Designing a nanobody against an S23 ribosomal protein

The target was an S23 ribosomal protein from Bacteroidota, or possibly one domain of it: MRNFRELKIWQNGIRIAIKTYRVTATFPNEDKYAIVQQMNRAGVSIASNIAEGCSRKSEKDYSRFLEIALGSTYELETQVIIAEQLKKGNQQLLQELKTALIEEQKMITKFQQTVLNFK

The starting nanobody, numbered sequentially along its chain, was: QVQLQESGGGLVQAGDSLRLSCTTSGSTSGIVVEGWFRQAPGEEREFGASIPFNGITNYADSVKGRFTISRDNAKNTVYLQMNSLKAEDTAVYYCAAADANGDSGGSPKQYWGQGTQVTVSS

In silico complex, binder last:
Amino acid sequence: MRNFRELKIWQNGIRIAIKTYRVTATFPNEDKYAIVQQMNRAGVSIASNIAEGCSRKSEKDYSRFLEIALGSTYELETQVIIAEQLKKGNQQLLQELKTALIEEQKMITKFQQTVLNFK
Amino acid sequence: QVQLQESGGGLVQAGDSLRLSCTTSGSTSGIVVEGWFRQAPGEEREFGASIPFNGITNYADSVKGRFTISRDNAKNTVYLQMNSLKAEDTAVYYCAAADANGDSGGSPKQYWGQGTQVTVSS
Repeated sequence: MRNFRELKIWQNGIRIAIKTYRVTATFPNEDKYAIVQQMNRAGVSIASNIAEGCSRKSEKDYSRFLEIALGSTYELETQVIIAEQLKKGNQQLLQELKTALIEEQKMITKFQQTVLNFK
Repeated sequence: QVQLQESGGGLVQAGDSLRLSCTTSGSTSGIVVEGWFRQAPGEEREFGASIPFNGITNYADSVKGRFTISRDNAKNTVYLQMNSLKAEDTAVYYCAAADANGDSGGSPKQYWGQGTQVTVSS
């Protein structure tokens, strides 16, 4: 098994988690235990699930963890859209995070399809 | 670019074992899965076995239990151990690798070796 740290989907997941913390640091204090906490959790979940999937002994389990990671990208994108419409946080950082999320979604999907279609 | 070089094919008798090797070279950092396909005369190329990045192997039903795919990361080499060979295993065996480039731009790229002949006589 190769090192999961070499996977670009994992590396981008890490970058997304860091971007998420940076943007949520610009949110009002009243959101700290609401949308900020939810966004930071979703952001960390992407890379965490990609890495955890690499420890699994079946392709079914691995695919399940990639699906969870992909779901976390959709959850976080939804939260970014909510924050944009409420004008919360730095809007440029929110847009940069959204762009990175869309890229990660495409990369995870491509990764899954490449492995599944290898038949 | 990725290059694949197969070796280990040949003529054997039914019941024999044979090990195929496939060495990958070039820009391999984007490779997410490697494996073996085979093509018997007059038939379409069919899936044999795969080993994705995470090491969890997959097999076609026709070879499950008889064939084993493995990878030596230090040598960038994928092996196919073929046991209990049958006449119907006679085919050209192709090593393949798929690159799921990390950005969203290009389509996945699949690379093929030149093929190595395996002939199983009864």

All structures and binding outcomes described here were computed predictions, not measurements.

The first design made the substitution V33Y in CDR1. Judged against the starting nanobody, its predicted hold on the target was far looser. The binder's Val33 had rested against the target's Phe118, and with tyrosine there the nanobody could not be placed reliably. The larger side chain may have left too little room for the target's ring.

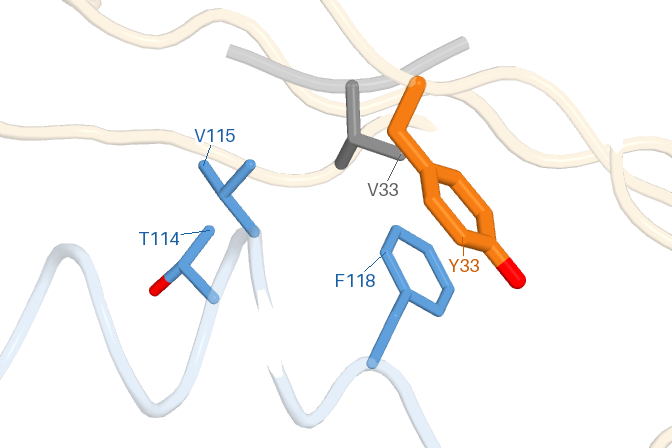
V33Y near the target's Thr114, Val115 and Phe118, with the old side chain in gray, the new one in orange and target residues in blue. Dashes in these pictures mark polar contacts in a single prediction; the text goes by what most predictions agree on, which may be fewer bonds.

V33F, again made from the starting nanobody, was predicted to impair binding severely. Valine's contact with the target's Phe118 once more gave way to an uncertain pose. Phenylalanine lacks tyrosine's hydroxyl, so the shared bulky ring was the likelier problem.

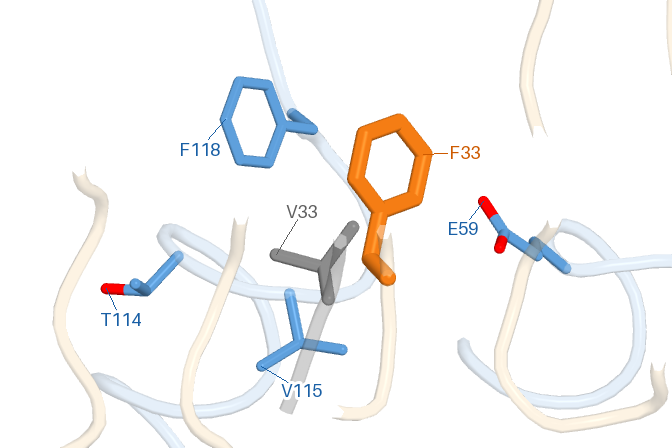
V33F beside the target's Glu59, Thr114, Val115 and Phe118.

In CDR2, F53L made for a worse predicted binder. The binder's Phe53 had lain against the target's Arg2, Asn3 and Leu7, with a backbone-to-backbone hydrogen bond to Arg2. Leucine lost that bond and the Asn3 contact, while its loop neighbors lost contacts with the target's Ser58, Tyr62 and Val115. In this pose, the ring may have helped seat the whole loop.

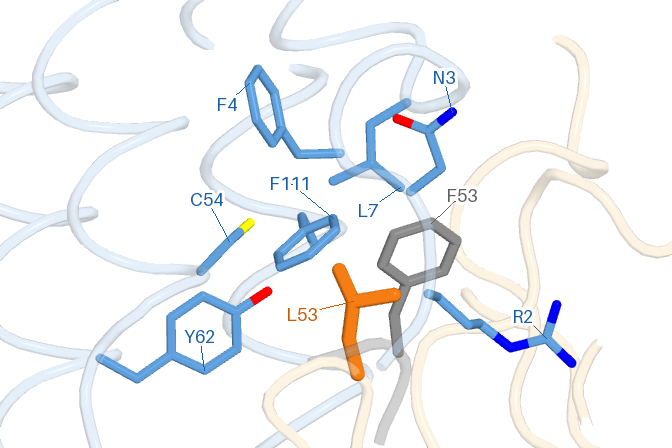
F53L among target residues including Arg2, Asn3, Leu7 and Tyr62.

With N101S in CDR3, the modelled hold was neither firmer nor looser than that of the running best, still the starting nanobody. The binder's Asn101 had only grazed the target's Lys8. Serine made fuller contact with it, apparently to little effect.

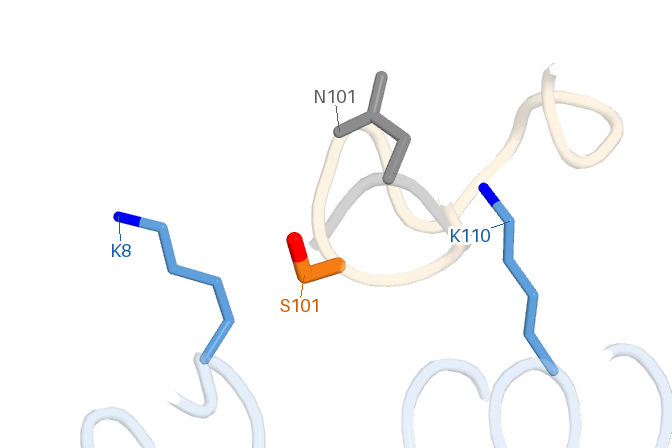
N101S with the target's Lys8 and Lys110.

Together, N58L and A96S made no appreciable difference to predicted binding. The binder's Asn58 had lacked a steady partner, whereas leucine reached the target's Lys119. Serine at binder position 96 met the target's Phe118 as alanine had, suggesting that another small side chain could fit there. Neither substitution was kept.

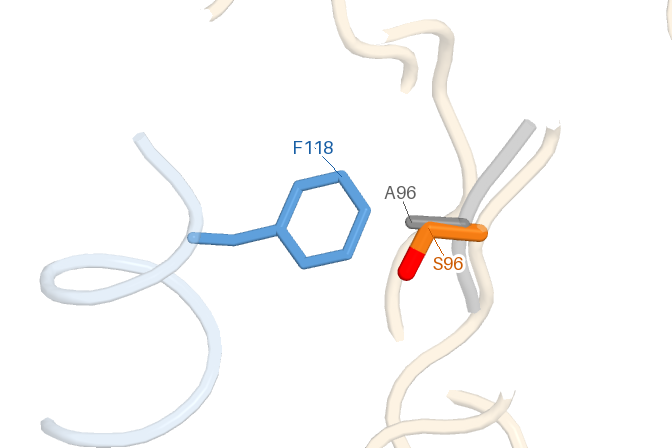
A96S next to the target's Phe118.

Combining V33P with P52H gave an essentially unchanged binder in the prediction. Proline preserved valine's contact with the target's Phe118, and histidine kept the contact with the target's Val115 while adding a hydrogen bond to its Glu59. The binder's Val32, however, parted from the target's Phe111 and Thr114, so gains and losses may have cancelled.

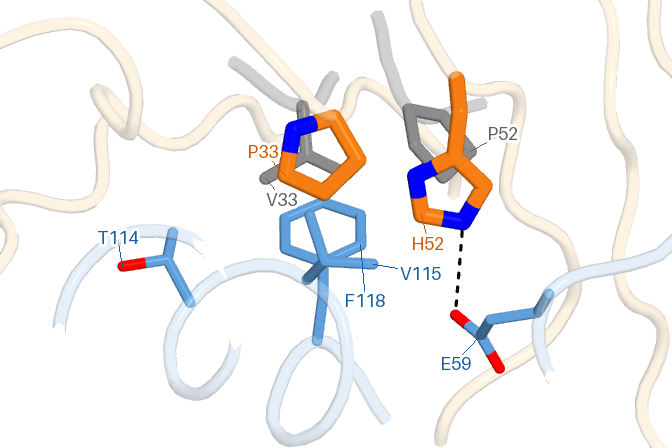
V33P and P52H with the target's Glu59, Thr114, Val115 and Phe118.

The T28R design's computed grip was about as firm as that of the running best. Threonine had hardly reached the target's Arg2, while arginine formed a backbone hydrogen bond with it. This also brought like charges together, which may have offset the bond.

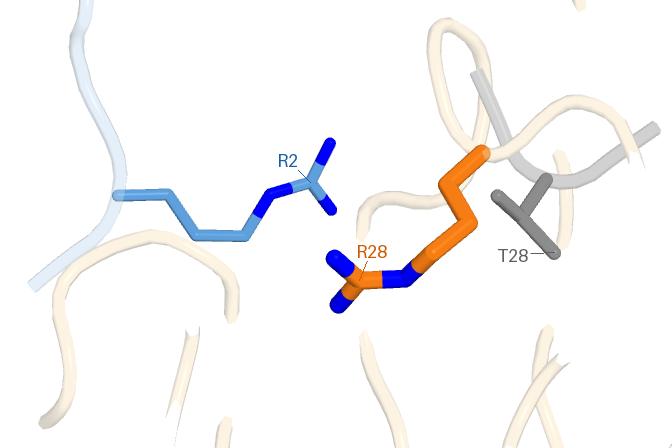
T28R alongside the target's Arg2.

G35F with I56R was expected to weaken binding greatly, and no dependable pose emerged. The binder's Gly35 had been just within reach of the target's Phe118, and its Ile56 had leaned on the target's Lys57, Ser58 and Glu59. A new ring could have crowded Phe118, or the arginine could have been repelled by the target's Arg56 and Lys57. The design did not separate these possibilities.

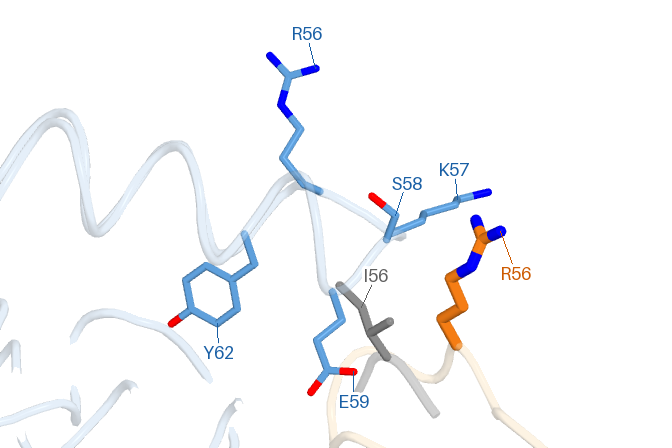
I56R near the target's Arg56, Lys57, Ser58, Glu59 and Tyr62.

In CDR3, A97Y plus A98H made for a far worse predicted binder. The binder's Ala98 had sat against the target's Phe118, with Ala97 at the fringe of that contact. With both enlarged, the complex could not be modelled with confidence, again suggesting limited space around Phe118.

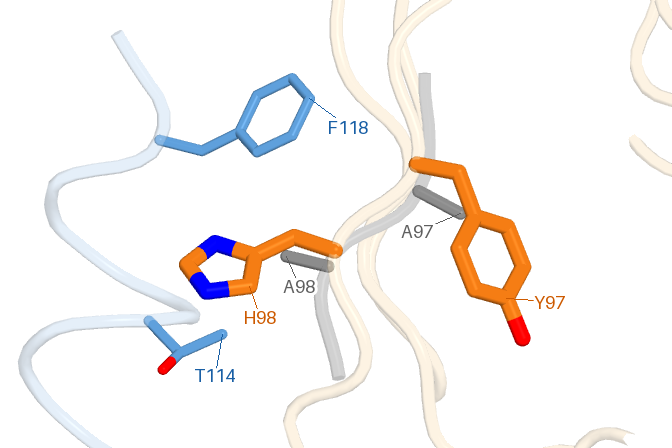
A97Y and A98H with the target's Thr114 and Phe118.

Judged against the starting nanobody, the G102Y design's predicted hold was firmer, and it became the running best. Glycine had only skimmed the target's Lys8 and Met107. Tyrosine lay against the target's Lys110 and hydrogen-bonded to its Thr114, a plausible source of the gain, since a ring can cover lysine's hydrocarbon stem while its hydroxyl finds a polar partner. The pose also shifted: the binder's Ser29 gained hydrogen bonds to the target's Asn3 and Glu6, while CDR2 lost contacts with the target's Arg2, Leu7 and Tyr62.

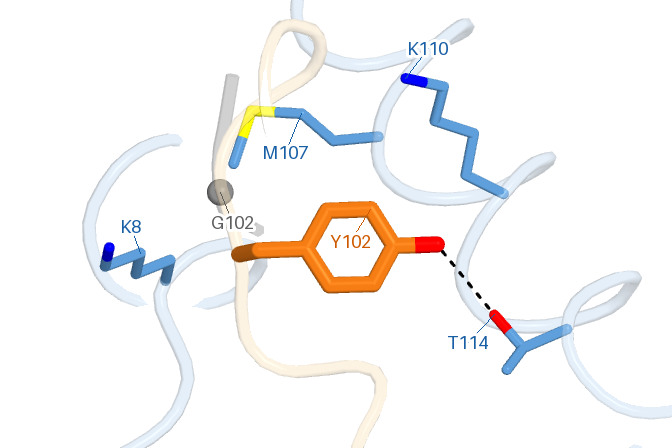
G102Y among the target's Lys8, Met107, Lys110 and Thr114.

Y102G with S104K was predicted to impair binding sharply. Restoring glycine removed the tyrosine's contacts, and the pose moved again. The binder's Ser104 had hydrogen-bonded to the target's Glu103 and Lys110 and touched its Lys106. Lysine merely rested against Glu103, with no salt bridge despite the opposite charges. The loss exceeded the earlier gain from tyrosine, suggesting that replacing the serine carried its own cost.

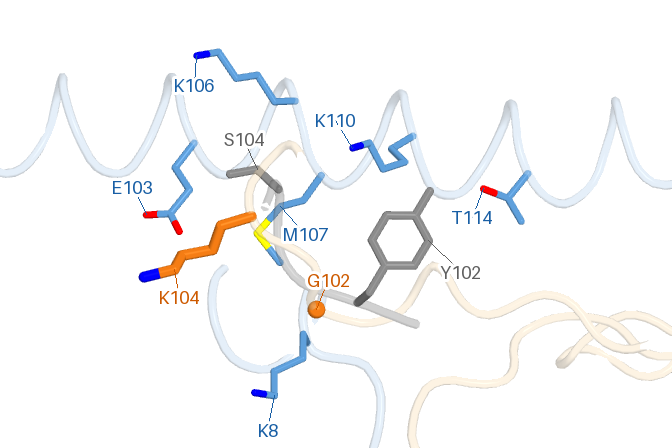
Y102G and S104K with target residues including Glu103, Lys106, Lys110 and Thr114.

Adding P52L and N54V to the G102Y design made for a better predicted binder, and both were carried forward. Leucine kept proline's contact with the target's Val115 and also reached its Tyr62. Valine settled against the target's Cys54, whereas asparagine had only brushed its Glu59 and Ser63. As the pose shifted, the binder's Ser29 lost its hydrogen bonds, but CDR2 gained contacts with the target's Leu7, Arg56 and Lys57. A more hydrophobic loop probably fitted this surface better, though neither substitution was tested alone.

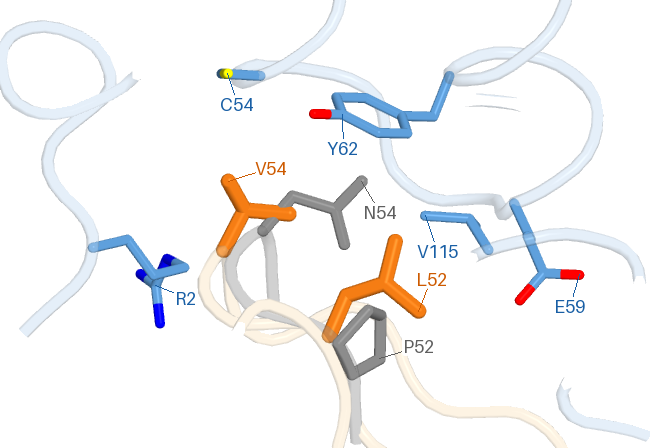
P52L and N54V near the target's Cys54, Tyr62 and Val115, with the old binder laid onto the new pose.

With L52Y and G55D, the modelled hold was far looser than that of the new running best. Tyrosine gave up leucine's contact with the target's Tyr62 and hydrogen-bonded to its Glu59 and the backbone of its Val115 and Leu116. The binder's Gln110 lost touch with the target's Phe118, and binder position 55 had no steady partner before or after. The contacts did not readily explain so large a loss, although replacing a flexible glycine may have strained the loop.

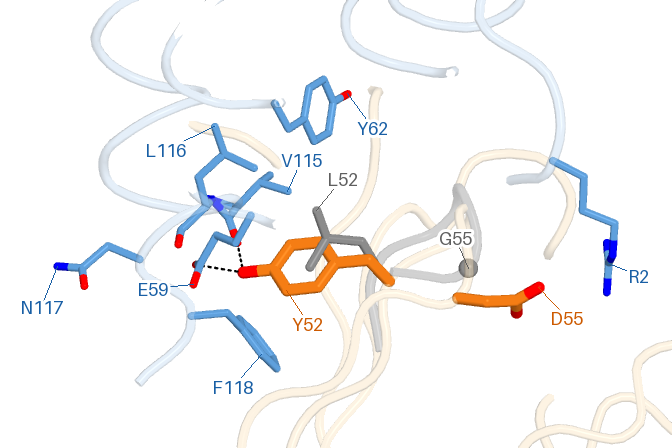
L52Y and G55D with target residues including Glu59, Tyr62, Val115 and Leu116.

P108I probably impaired binding, according to the prediction. Isoleucine pressed against the target's Thr114, which proline had scarcely met, so the contacts offered no explanation. Proline's rigidity may have helped hold CDR3 in shape.

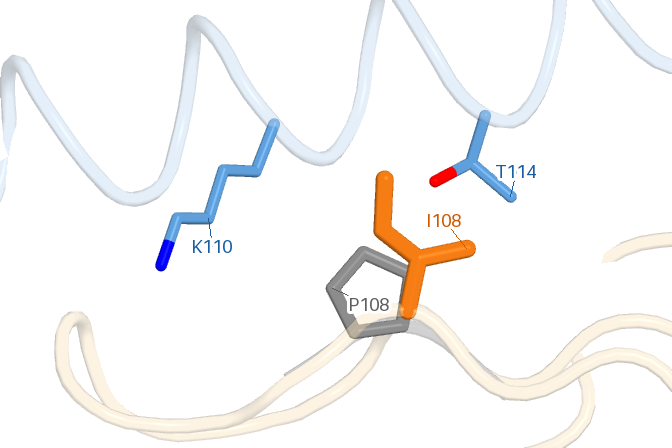
P108I beside the target's Lys110 and Thr114.

F53S with Q110K left the predicted binder about as good as before, and neither was kept. Serine largely surrendered the ring's contacts with the target's Asn3 and Leu7, though the binder's Val54 picked up Leu7. Lysine stayed against the target's Phe118, as glutamine had, and added a hydrogen bond to its backbone. Either that compensated, or the ring mattered less in the remodelled CDR2 than it had when F53L was tried.

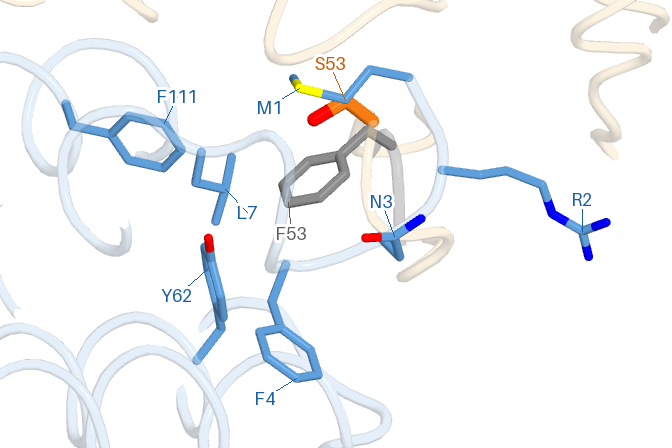
F53S near target residues including Met1, Arg2, Asn3 and Leu7.

The design carrying V33I and G106I had a firmer predicted hold and became the running best. The binder's Ile33 met the target's Phe118 as valine had, perhaps more snugly with its extra carbon. Its Ile106 lost glycine's backbone hydrogen bond to the target's Lys110, leaving only a glancing contact. Elsewhere, the binder's Phe53 reached the target's Glu6, and its Val54 reached the target's Asn3. These changes did not reveal which substitution was responsible.

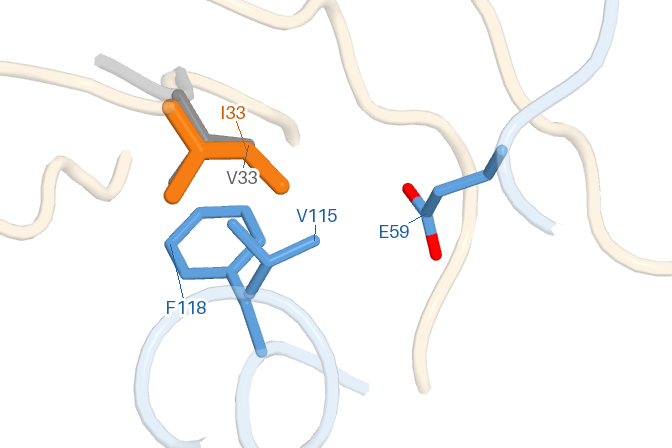
V33I with the target's Glu59, Val115 and Phe118.

N58S with A98V made for a worse binder in the prediction. Serine mostly lost asparagine's contact with the target's Glu59. Valine kept alanine's contact with the target's Phe118 and added its Thr114, while CDR2 rearranged, with the binder's Leu52 leaving the target's Tyr62. Either the altered CDR2 contacts or extra bulk beside Phe118 could have been to blame.

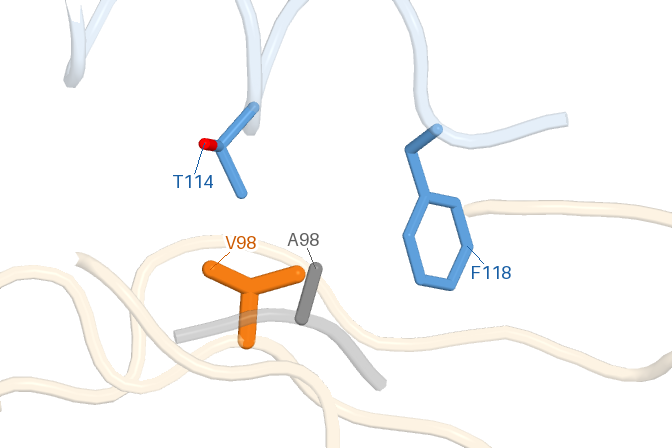
A98V against the target's Thr114 and Phe118.

The best design overall carried V33I, P52L, N54V, G102Y and G106I. It was predicted to bind far better than the starting nanobody, with a confidently modelled interface.

Its sequence was: QVQLQESGGGLVQAGDSLRLSCTTSGSTSGIVIEGWFRQAPGEEREFGASILFVGITNYADSVKGRFTISRDNAKNTVYLQMNSLKAEDTAVYYCAAADANYDSGISPKQYWGQGTQVTVSS

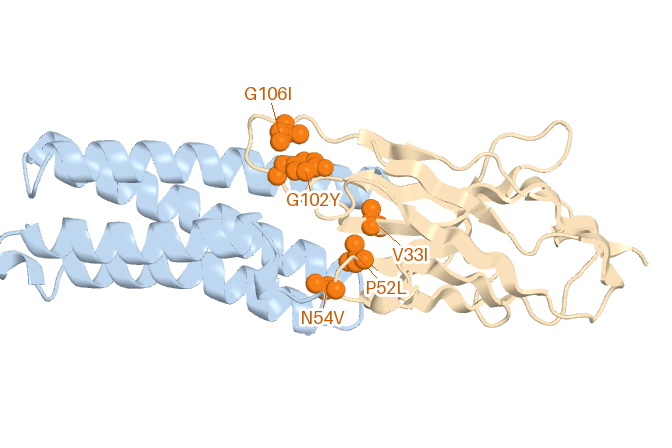
The whole final complex, with the target in pale blue, the binder in pale orange and side chains that differ from the start as orange spheres.

The predictions favored a close-fitting pocket for the target's Phe118, formed by the binder's Ile33, Phe37, Ser50, Ala96, Ala98 and Gln110, with framework residues Phe37 and Phe47 covering the target's Lys119. An aliphatic side chain suited binder position 33, and small ones suited 96 and 98. In CDR2, they favored hydrophobic residues: the Leu52 and Val54 pair against the target's Tyr62, Val115 and Cys54, with the binder's Phe53 and Ile56 alongside. In CDR3, they favored a small hydrogen-bonding residue at 104 facing the target's Glu103, proline at 108 and tyrosine at 102. That tyrosine was not among the steady contacts in the final model, so its role there remained uncertain.

The clearest things to avoid in the binder were aromatic rings at 33 and isoleucine at 108, along with leucine at 53 in the starting loop. Added bulk at 35, 97 or 98, tyrosine at 52, aspartate at 55, arginine at 56, serine at 58 and lysine at 104 appeared only in losing pairs, so the case against each was less direct. Overall, the predictions favored side chains sized to the available space, especially around the target's Phe118, over simply adding contacts.